Nanobody design against a cupin domain-containing protein

The target was a cupin domain-containing protein, or possibly one domain of it. The site combined a strand-and-loop stretch near its N terminus, a second loop with the short helix after it, and the C-terminal helix and tail. All structures and binding outcomes described here were predicted by computation, and none was measured.

Target sequence: MPSARKETAPVTIDTPAYAARLVELGGFTVAYETIRIQHDAAPFFKGLPDDRCPCPHWGLVVAGQLTLHYSDHDETIEAGETYYAPAGHLPSSLAGTELITFSPTDQINEVNAVLAAN

Starting nanobody (VHH) sequence: QVQLVESGGGLAKPGGSLRLSCVATGTLYNIIAMGWYRQAPGKDRELVAEIFMKHLLIYADSVKGRFTISRDDAKNAVYLQMSDLKSEDTAVYYCNIDDLRSIRKRYEQSNYWGQGTRVTVSS

Here is the predicted structure of the unmutated complex.
Amino acid sequence: MPSARKETAPVTIDTPAYAARLVELGGFTVAYETIRIQHDAAPFFKGLPDDRCPCPHWGLVVAGQLTLHYSDHDETIEAGETYYAPAGHLPSSLAGTELITFSPTDQINEVNAVLAAN
Amino acid sequence: QVQLVESGGGLAKPGGSLRLSCVATGTLYNIIAMGWYRQAPGKDRELVAEIFMKHLLIYADSVKGRFTISRDDAKNAVYLQMSDLKSEDTAVYYCNIDDLRSIRKRYEQSNYWGQGTRVTVSS
């Protein structure tokens, strides 16, 4: 599959707090995410190395604002910006944030298994 | 086949309290959300409170400070403690659970509803 769009990507999660549609393109998992409720993501990452996400992400903030928290600094990404998130991040965002995120499929699957168990 | 059984509804006076309980039975894989919705006569069903991924608590503005949601993972149960009840809280309350199953590296969300428990608040 050479391309995808949000409107036709399979719904994976759709709850009052968070929605995601996932599709695999070329060994990467593309996630179309909507964060409806602002929240602290740190509890979901317990059990991963240093309790942070070890999976790299490349992405676009479509709407809202994403903050990536590292052990020694934070990076804030505004709507319209693309970004690279190396290992060691924790995400937070404003309510209403929409993201398109690219992650290596094998690595994000391992992370998602831990998040789902927390 | 998952079944949700609500209990704890009934009659209350304004200012009173009720505690709703919901217990899930059957095969569940990974519960990503547990919550309560309500529907008053002639109105749409609305979210009252929800726990997302065991940590995020969400409340409708109309119930903040009066209602408290909690869960008991050992029993697959979710509770709604309702305090300072008002006539506008009169409704049928429904338990709702979202379960996420991983099948061959794909995820499938299943949503389950209880049959409802009636809450009536009147003088």
């Amino acid at each position: 599959m050479p391309s995808a769009r949000k409107e036709t990507a399979p719904v994976t999660i759709d709850t009052p707090a968070y929605a995601a549609r996932l599709v695999e393109l070329g060994g990467f998992t593309v996630a179309y995410e909507t964060i409806r409720i602002q929240h602290d993501a740190a509890p979901f990452f317990k059990g991963l190395p240093d309790d942070r996400c070890p999976c790299p992400h490349w992405g676009l903030v479509v709407a809202g604002q994403l903050t990536l928290h590292y052990s020694d600094h934070d990076e804030t990404i505004e709507a319209g910006e693309t970004y690279y998130a190396p290992a060691g991040h924790l995400p937070s965002s404003l309510a209403g944030t929409e993201l398109i995120t690219f992650s290596p499929t094998d690595q994000i699957n391992e992370v998602n298994a831990v998040l789902a168990a927390n | 086949q998952v079944q949700l059984v609500e209990s704890g509804g009934g009659l209350a006076k304004p200012g009173g309290s009720l505690r709703l309980s919901c217990v899930a039975t059957g095969t569940l894989y990974n519960i990503i959300a547990m919550g309560w919705y309500r529907q008053a006569p002639g109105k749409d069903r609305e979210l009252v409170a929800e726990i997302f991924m065991k940590h995020l608590l969400i409340y409708a503005d109309s119930v903040k400070g009066r209602f408290t949601i909690s869960r008991d993972d050992a029993k697959n149960a979710v509770y709604l403690q309702m305090s300072d009840l008002k006539s506008e809280d009169t409704a049928v309350y429904y338990c709702n659970i979202d379960d996420l199953r991983s099948i061959r590296k794909r995820y499938e969300q299943s949503n389950y509803w209880g049959q409802g428990t009636r809450v009536t608040v009147s003088s």

Residues are numbered sequentially along each chain, not by an antibody scheme. In the starting model, the nanobody's CDR2 lay against the target's Thr15 to Tyr18, Ile37, His39, Pro43, Phe44 and C-terminal end. CDR1 reached target Ile13 and Ala116, and CDR3 met target Thr12 to Asp14 and Asn112. A script chose the substitutions, all in the nanobody. Each variant was built on and compared with the best design so far, called the current lead.

Variant 1. Proline in place of Tyr107 in CDR3 was predicted to leave binding about the same. Tyrosine had rested against target Thr12 and Asn112, and proline kept only Thr12, while the nanobody's Met53 picked up target Leu115. The tyrosine ring apparently contributed little that could not be made up. The starting design remained the current lead.

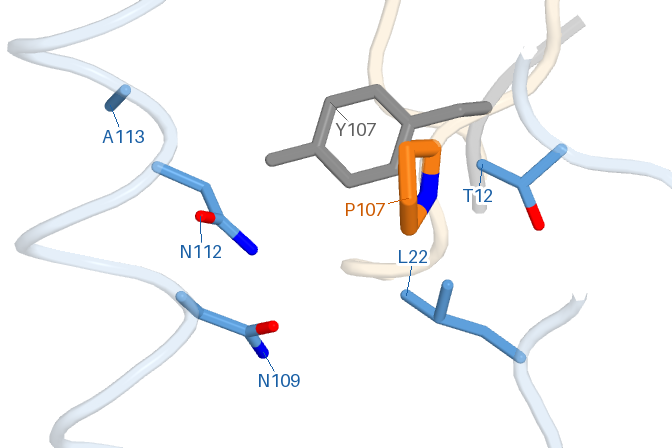
Proline in place of Tyr107 near target Thr12 and Asn112, with the old side chain gray, the new one orange and target residues blue. In every panel, a dashed line is a polar contact in that particular model; only those that persist from model to model count as bonds in the text.

Variant 2. Aspartate in place of Glu50 and leucine in place of Phe52, both in CDR2, were predicted to weaken binding sharply. Glu50 had lain against target Pro16, and Phe52 against target Thr15, Ala17 and Tyr18. The variant could not be placed reliably on the target. Both new side chains were smaller and may have left gaps, but their effects could not be separated.

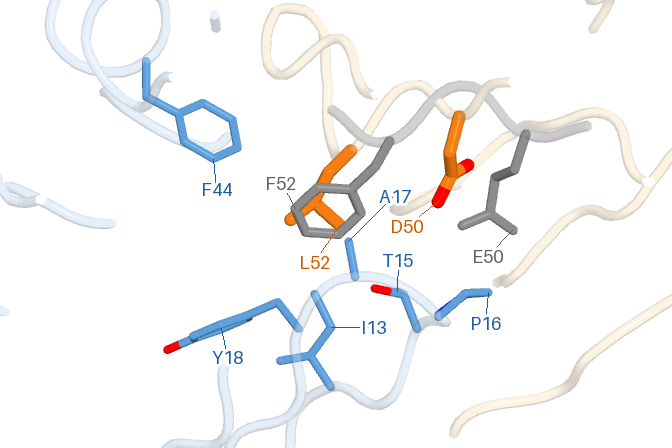
Aspartate in place of Glu50 and leucine in place of Phe52, with target Thr15 to Tyr18.

Variant 3. With leucine in place of Asn30 in CDR1 and glycine in place of His55 in CDR2, predicted binding was far weaker. Asn30 had hydrogen-bonded to the backbone of target Ala116. His55 had done so with target Asn118 while resting on Pro43 and Phe44. Neither new residue has a side chain able to hydrogen-bond, which may explain why no convincing complex emerged, though either substitution could have been responsible.

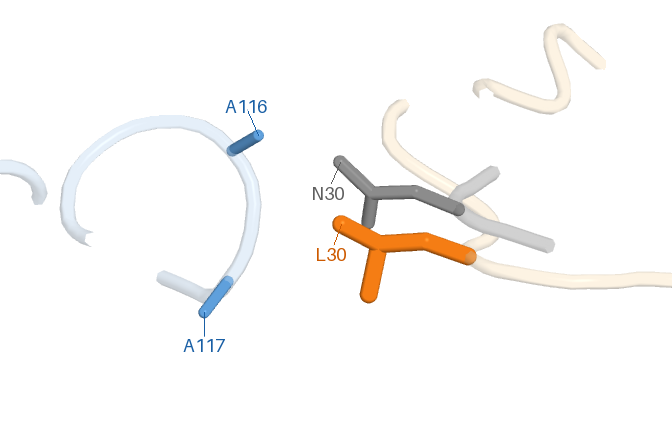
Leucine in place of Asn30, beside target Ala116 and Ala117.

Variant 4. Serine in place of Gln109 in CDR3 made no appreciable difference to predicted binding. Glutamine had touched target Ile13 and hydrogen-bonded to the backbone of Asp14. Serine instead bonded to the backbone of target Val11 and Thr12 and sat against Thr12. One polar attachment to the strand seemed as good as another, and the current lead was kept.

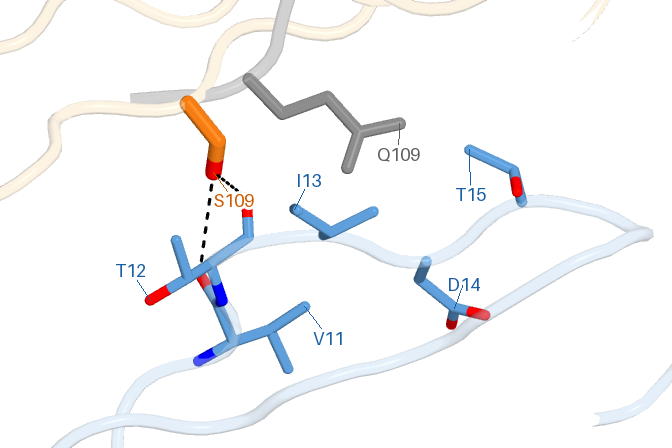
Serine in place of Gln109, along target Val11 to Thr15.

Variant 5. Glutamine in place of Phe52 was predicted to weaken binding severely. The CDR2 ring had covered target Thr15, Ala17 and Tyr18, and without it the model found no dependable binding position. This substitution stood alone, so the loss could be assigned to position 52. A flexible, polar amide probably could not replace a broad, nonpolar face on that loop.

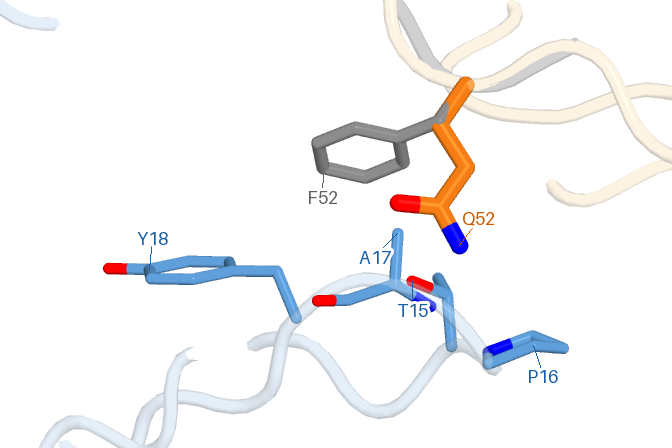
Glutamine in place of Phe52, overlaid on the earlier design's pose, with target Thr15 to Tyr18.

Variant 6. Valine in place of Leu56 in CDR2 was predicted to strengthen binding. Leucine had contacted target Ile37 and His39, and valine kept both and added Phe44. Its compact, branched shape may have let the loop settle closer to this largely hydrophobic patch. The variant became the current lead.

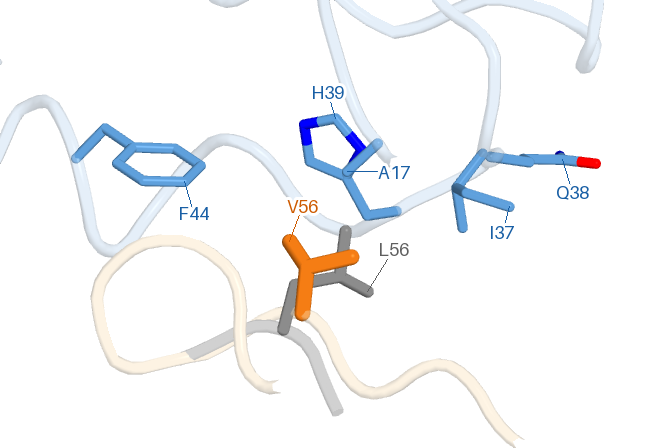
Valine in place of Leu56, with target Ile37, His39 and Phe44.

Variant 7. Asparagine in place of Asp98 in CDR3 left predicted binding essentially unchanged. Aspartate had only grazed target Thr15, and asparagine made no lasting contact with the target. The negative charge appeared to matter little at this peripheral position, and the substitution was not kept.

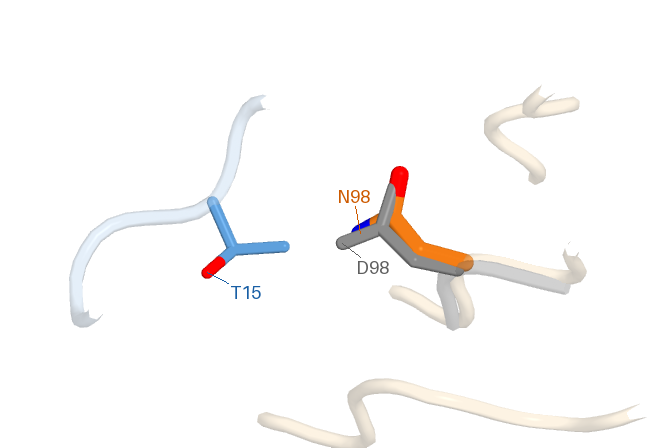
Asparagine in place of Asp98, near target Thr15.

Variant 8. Histidine in place of Phe52, together with leucine in place of Lys54, was predicted to weaken binding greatly. In the current lead, Phe52 spanned target Thr15, Ala17, Tyr18 and Phe44, and Lys54 lay against target Asn118. No trustworthy arrangement was found for the variant. A smaller, more polar ring plausibly suited position 52 poorly, in keeping with variant 5, but the leucine may also have contributed.

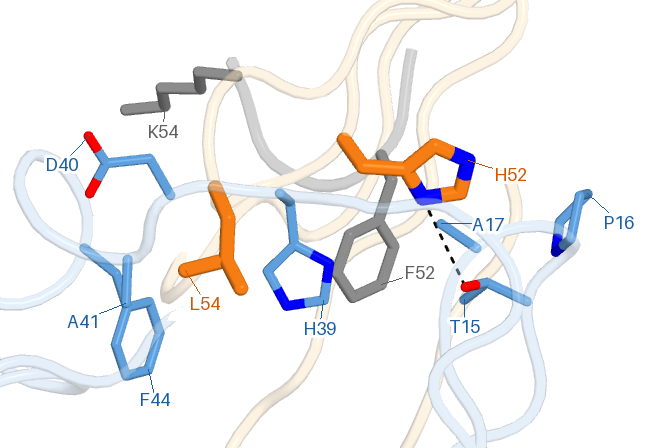
Histidine in place of Phe52 and leucine in place of Lys54, with target Thr15 to Ala17, His39 and Phe44.

Variant 9. Glutamine in place of Lys54 and lysine in place of Ile58, both in CDR2, caused a large drop in predicted binding. Lys54 had met target Asn118, and Ile58 had nestled against target Pro16, Ala17 and Ile37. The model could not settle on a complex. A charge among those nonpolar residues may have been costly, as may losing the lysine near the target's C terminus.

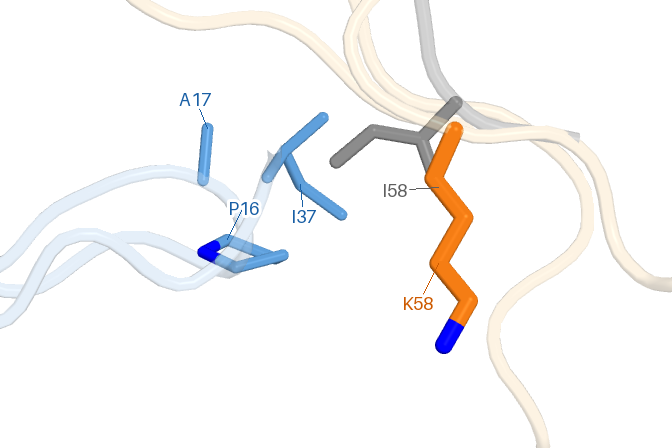
Lysine in place of Ile58, overlaid on the earlier design's pose, with target Pro16, Ala17 and Ile37.

Variant 10. Serine in place of Ala33 in CDR1 and tyrosine in place of Ile58 were predicted neither to strengthen nor to weaken binding noticeably. Serine sat against target Thr15, which alanine had only brushed. Tyrosine retained target Ile37 but gave up Pro16 and Ala17. Elsewhere, the nanobody's Ile32 reached target Thr15, and its Glu50 hydrogen-bonded to the backbone of target Ala17. Gains and losses may have cancelled, and the current lead stood.

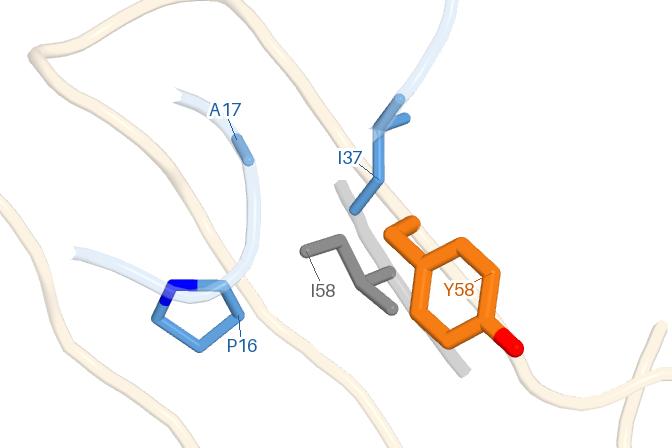
Tyrosine in place of Ile58, with target Pro16, Ala17 and Ile37.

Variant 11. Tryptophan in place of Tyr107 was predicted to strengthen binding. In the current lead, tyrosine had contacted only target Thr12, whereas tryptophan lay along Asn112, Ala113 and Ala116 of the target's C-terminal helix. The small alanines probably offered a flat surface for the larger ring. The nanobody's Asn30 also came to rest on target Ala116, and its Lys54 hydrogen-bonded to the backbone of target Asn118. This variant took over as the current lead.

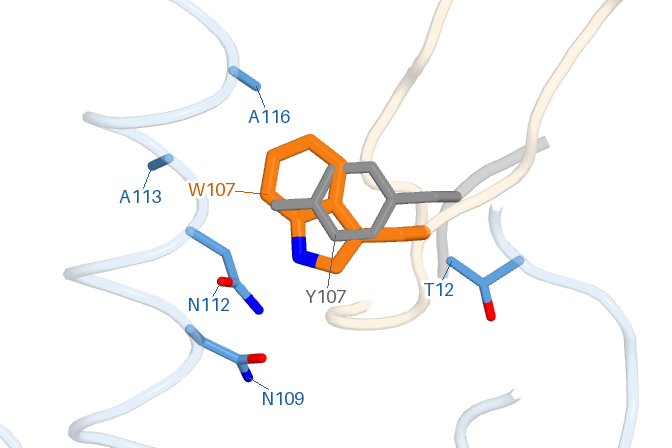
Tryptophan in place of Tyr107, with target Thr12, Asn112, Ala113 and Ala116.

Variant 12. For tyrosine in place of Ala33 with asparagine in place of Glu50, the prediction was much weaker binding. Ala33 now sat directly against target Thr15, and Glu50 against target Pro16. The variant had no well-defined position on the target. Tyrosine may have been too bulky for a space that had accepted serine, although shortening and neutralizing Glu50 could also have mattered.

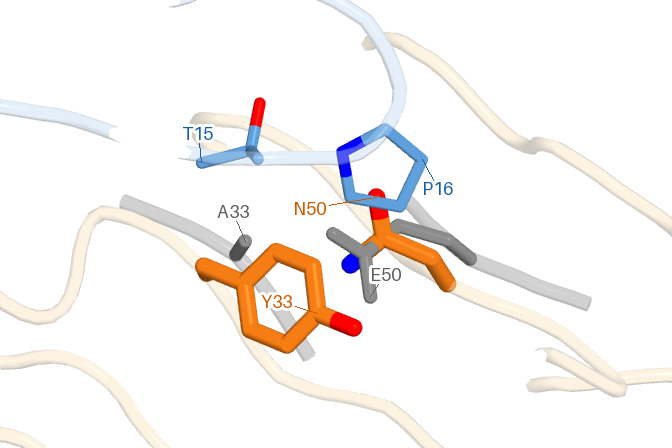
Tyrosine in place of Ala33 and asparagine in place of Glu50, with target Thr15 and Pro16.

Variant 13. Glycine in place of Met53 and valine in place of Ile58, both in CDR2, had little effect on predicted binding. Methionine had leaned on target Phe44, while glycine only skimmed Phe44 and Asn118. Valine held target Ile37 but lost Pro16 and Ala17. The nanobody's Lys54 now bonded to the backbone of target Asn118 through its own backbone. Neither original side chain seemed essential, but the pair was not adopted.

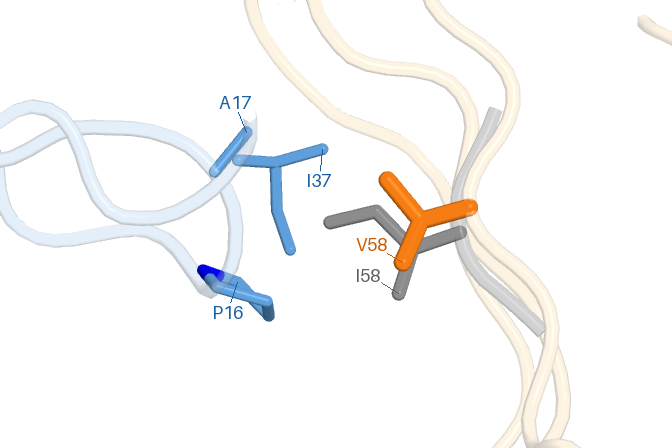
Valine in place of Ile58, with target Pro16, Ala17 and Ile37.

Variant 14. Aspartate in place of Leu100 in CDR3 was predicted to weaken binding drastically. Leucine had made a hydrophobic contact with target Ile13, and the variant yielded no credible complex. Pressing a carboxylate against isoleucine would strip away its water without supplying a polar partner, a likely reason for the loss.

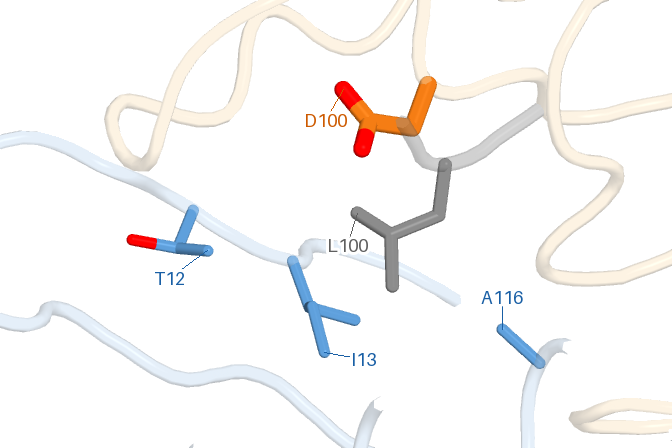
Aspartate in place of Leu100, with target Thr12, Ile13 and Ala116.

Variant 15. Glycine in place of Met53, combined with phenylalanine in place of Ser102 in CDR3, was predicted to strengthen binding. Glycine again traded methionine's hold on target Phe44 for glancing contact with Phe44 and Asn118. Serine had not steadily engaged the target, but phenylalanine lay against target Asn109, to which the nanobody's Trp107 now hydrogen-bonded. In CDR2, Phe52 gained target His39, and Lys54 moved its hydrogen bond from the backbone of target Asn118 to that of Ala117. Wider coverage of the helix may have helped, though neither substitution was tested alone. Both passed into the current lead.

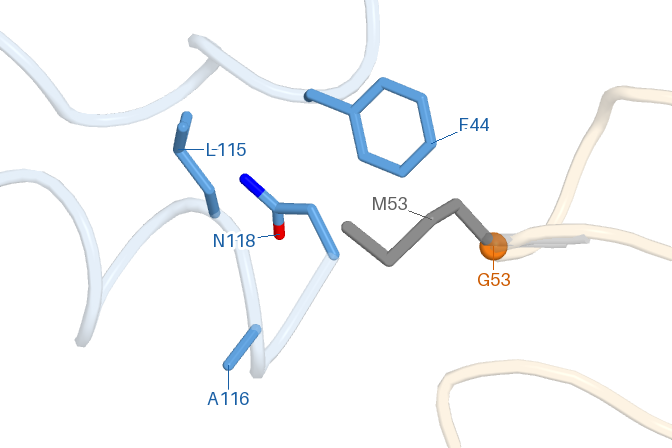
Glycine in place of Met53, with target Phe44, Leu115, Ala116 and Asn118.

Variant 16. With leucine in place of Ala33, binding was predicted to weaken steeply. Leucine kept alanine's contact with target Thr15 and reached Phe44, but the nanobody shifted on the target. Its framework Leu47 left target Pro16, its Phe52 left target Tyr18, and its Lys54 lost the bond to target Ala117. The extra bulk appeared to act as a wedge, disturbing more than it added.

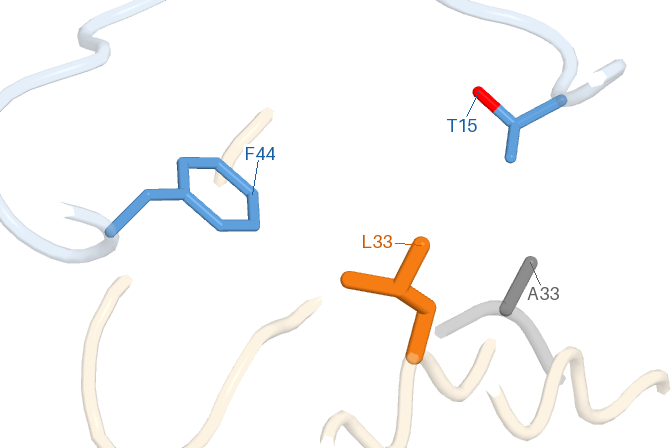
Leucine in place of Ala33, with target Thr15 and Phe44.

Variant 17. Serine in place of Tyr29 in CDR1 and glycine in place of Lys105 in CDR3 were predicted to strengthen binding. Neither position had a stable contact with the target before or after, and the only difference was that the nanobody's Trp107 no longer touched target Thr12. The contacts did not explain the gain. Both substitutions were carried forward.

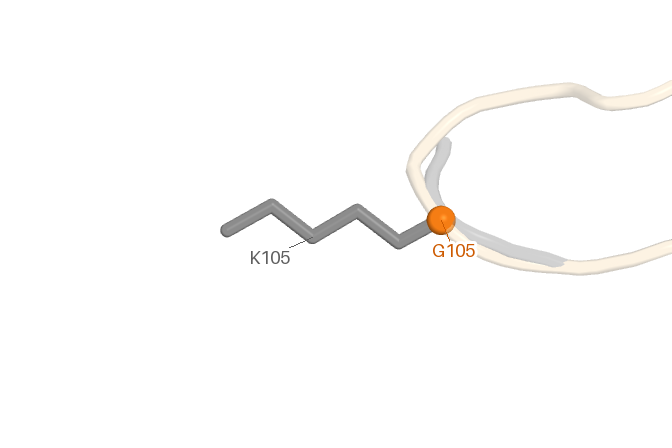
Glycine in place of Lys105, with no target residue close enough to be drawn.

Variant 17 was the best design overall, with a confidently modelled interface and far stronger predicted binding than the starting nanobody. It differed from the start by Ser29, Gly53, Val56, Phe102, Gly105 and Trp107.

Final nanobody sequence: QVQLVESGGGLAKPGGSLRLSCVATGTLSNIIAMGWYRQAPGKDRELVAEIFGKHVLIYADSVKGRFTISRDDAKNAVYLQMSDLKSEDTAVYYCNIDDLRFIRGRWEQSNYWGQGTRVTVSS

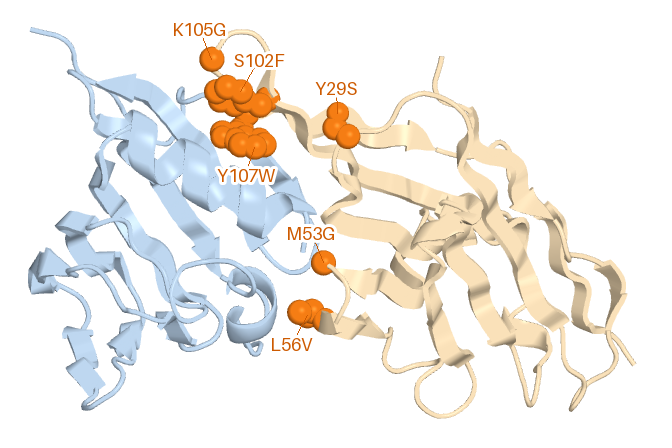
The whole final complex, with the target pale blue, the nanobody pale orange and side chains that differ from the start as orange spheres.

The predictions favored a hydrophobic center built on the nanobody's Phe52, which finally touched target Ile13, Thr15, Ala17, Tyr18, His39 and Phe44. Around it they favored a compact valine at binder position 56, against target His39 and Phe44, and a nonpolar residue at position 100, beside target Thr12 and Ile13. The target's C-terminal helix suited tryptophan at binder position 107, possibly helped by phenylalanine at 102. Binder position 33, facing target Thr15, needed to stay small, as alanine or serine.

The nanobody's Lys54, His55 and Gln109 supplied hydrogen bonds to the target backbone, and serine could stand in at 109. Binder position 58 accepted isoleucine, valine or tyrosine against target Ile37, and position 53 could do without a side chain. The predictions argued most directly against a polar replacement for Phe52, a negative charge at 100 and bulk at 33. Changes to the nanobody's Asn30, Glu50, Lys54 and His55, and lysine at 58, fared badly only in pairs, so the case for avoiding them was less certain.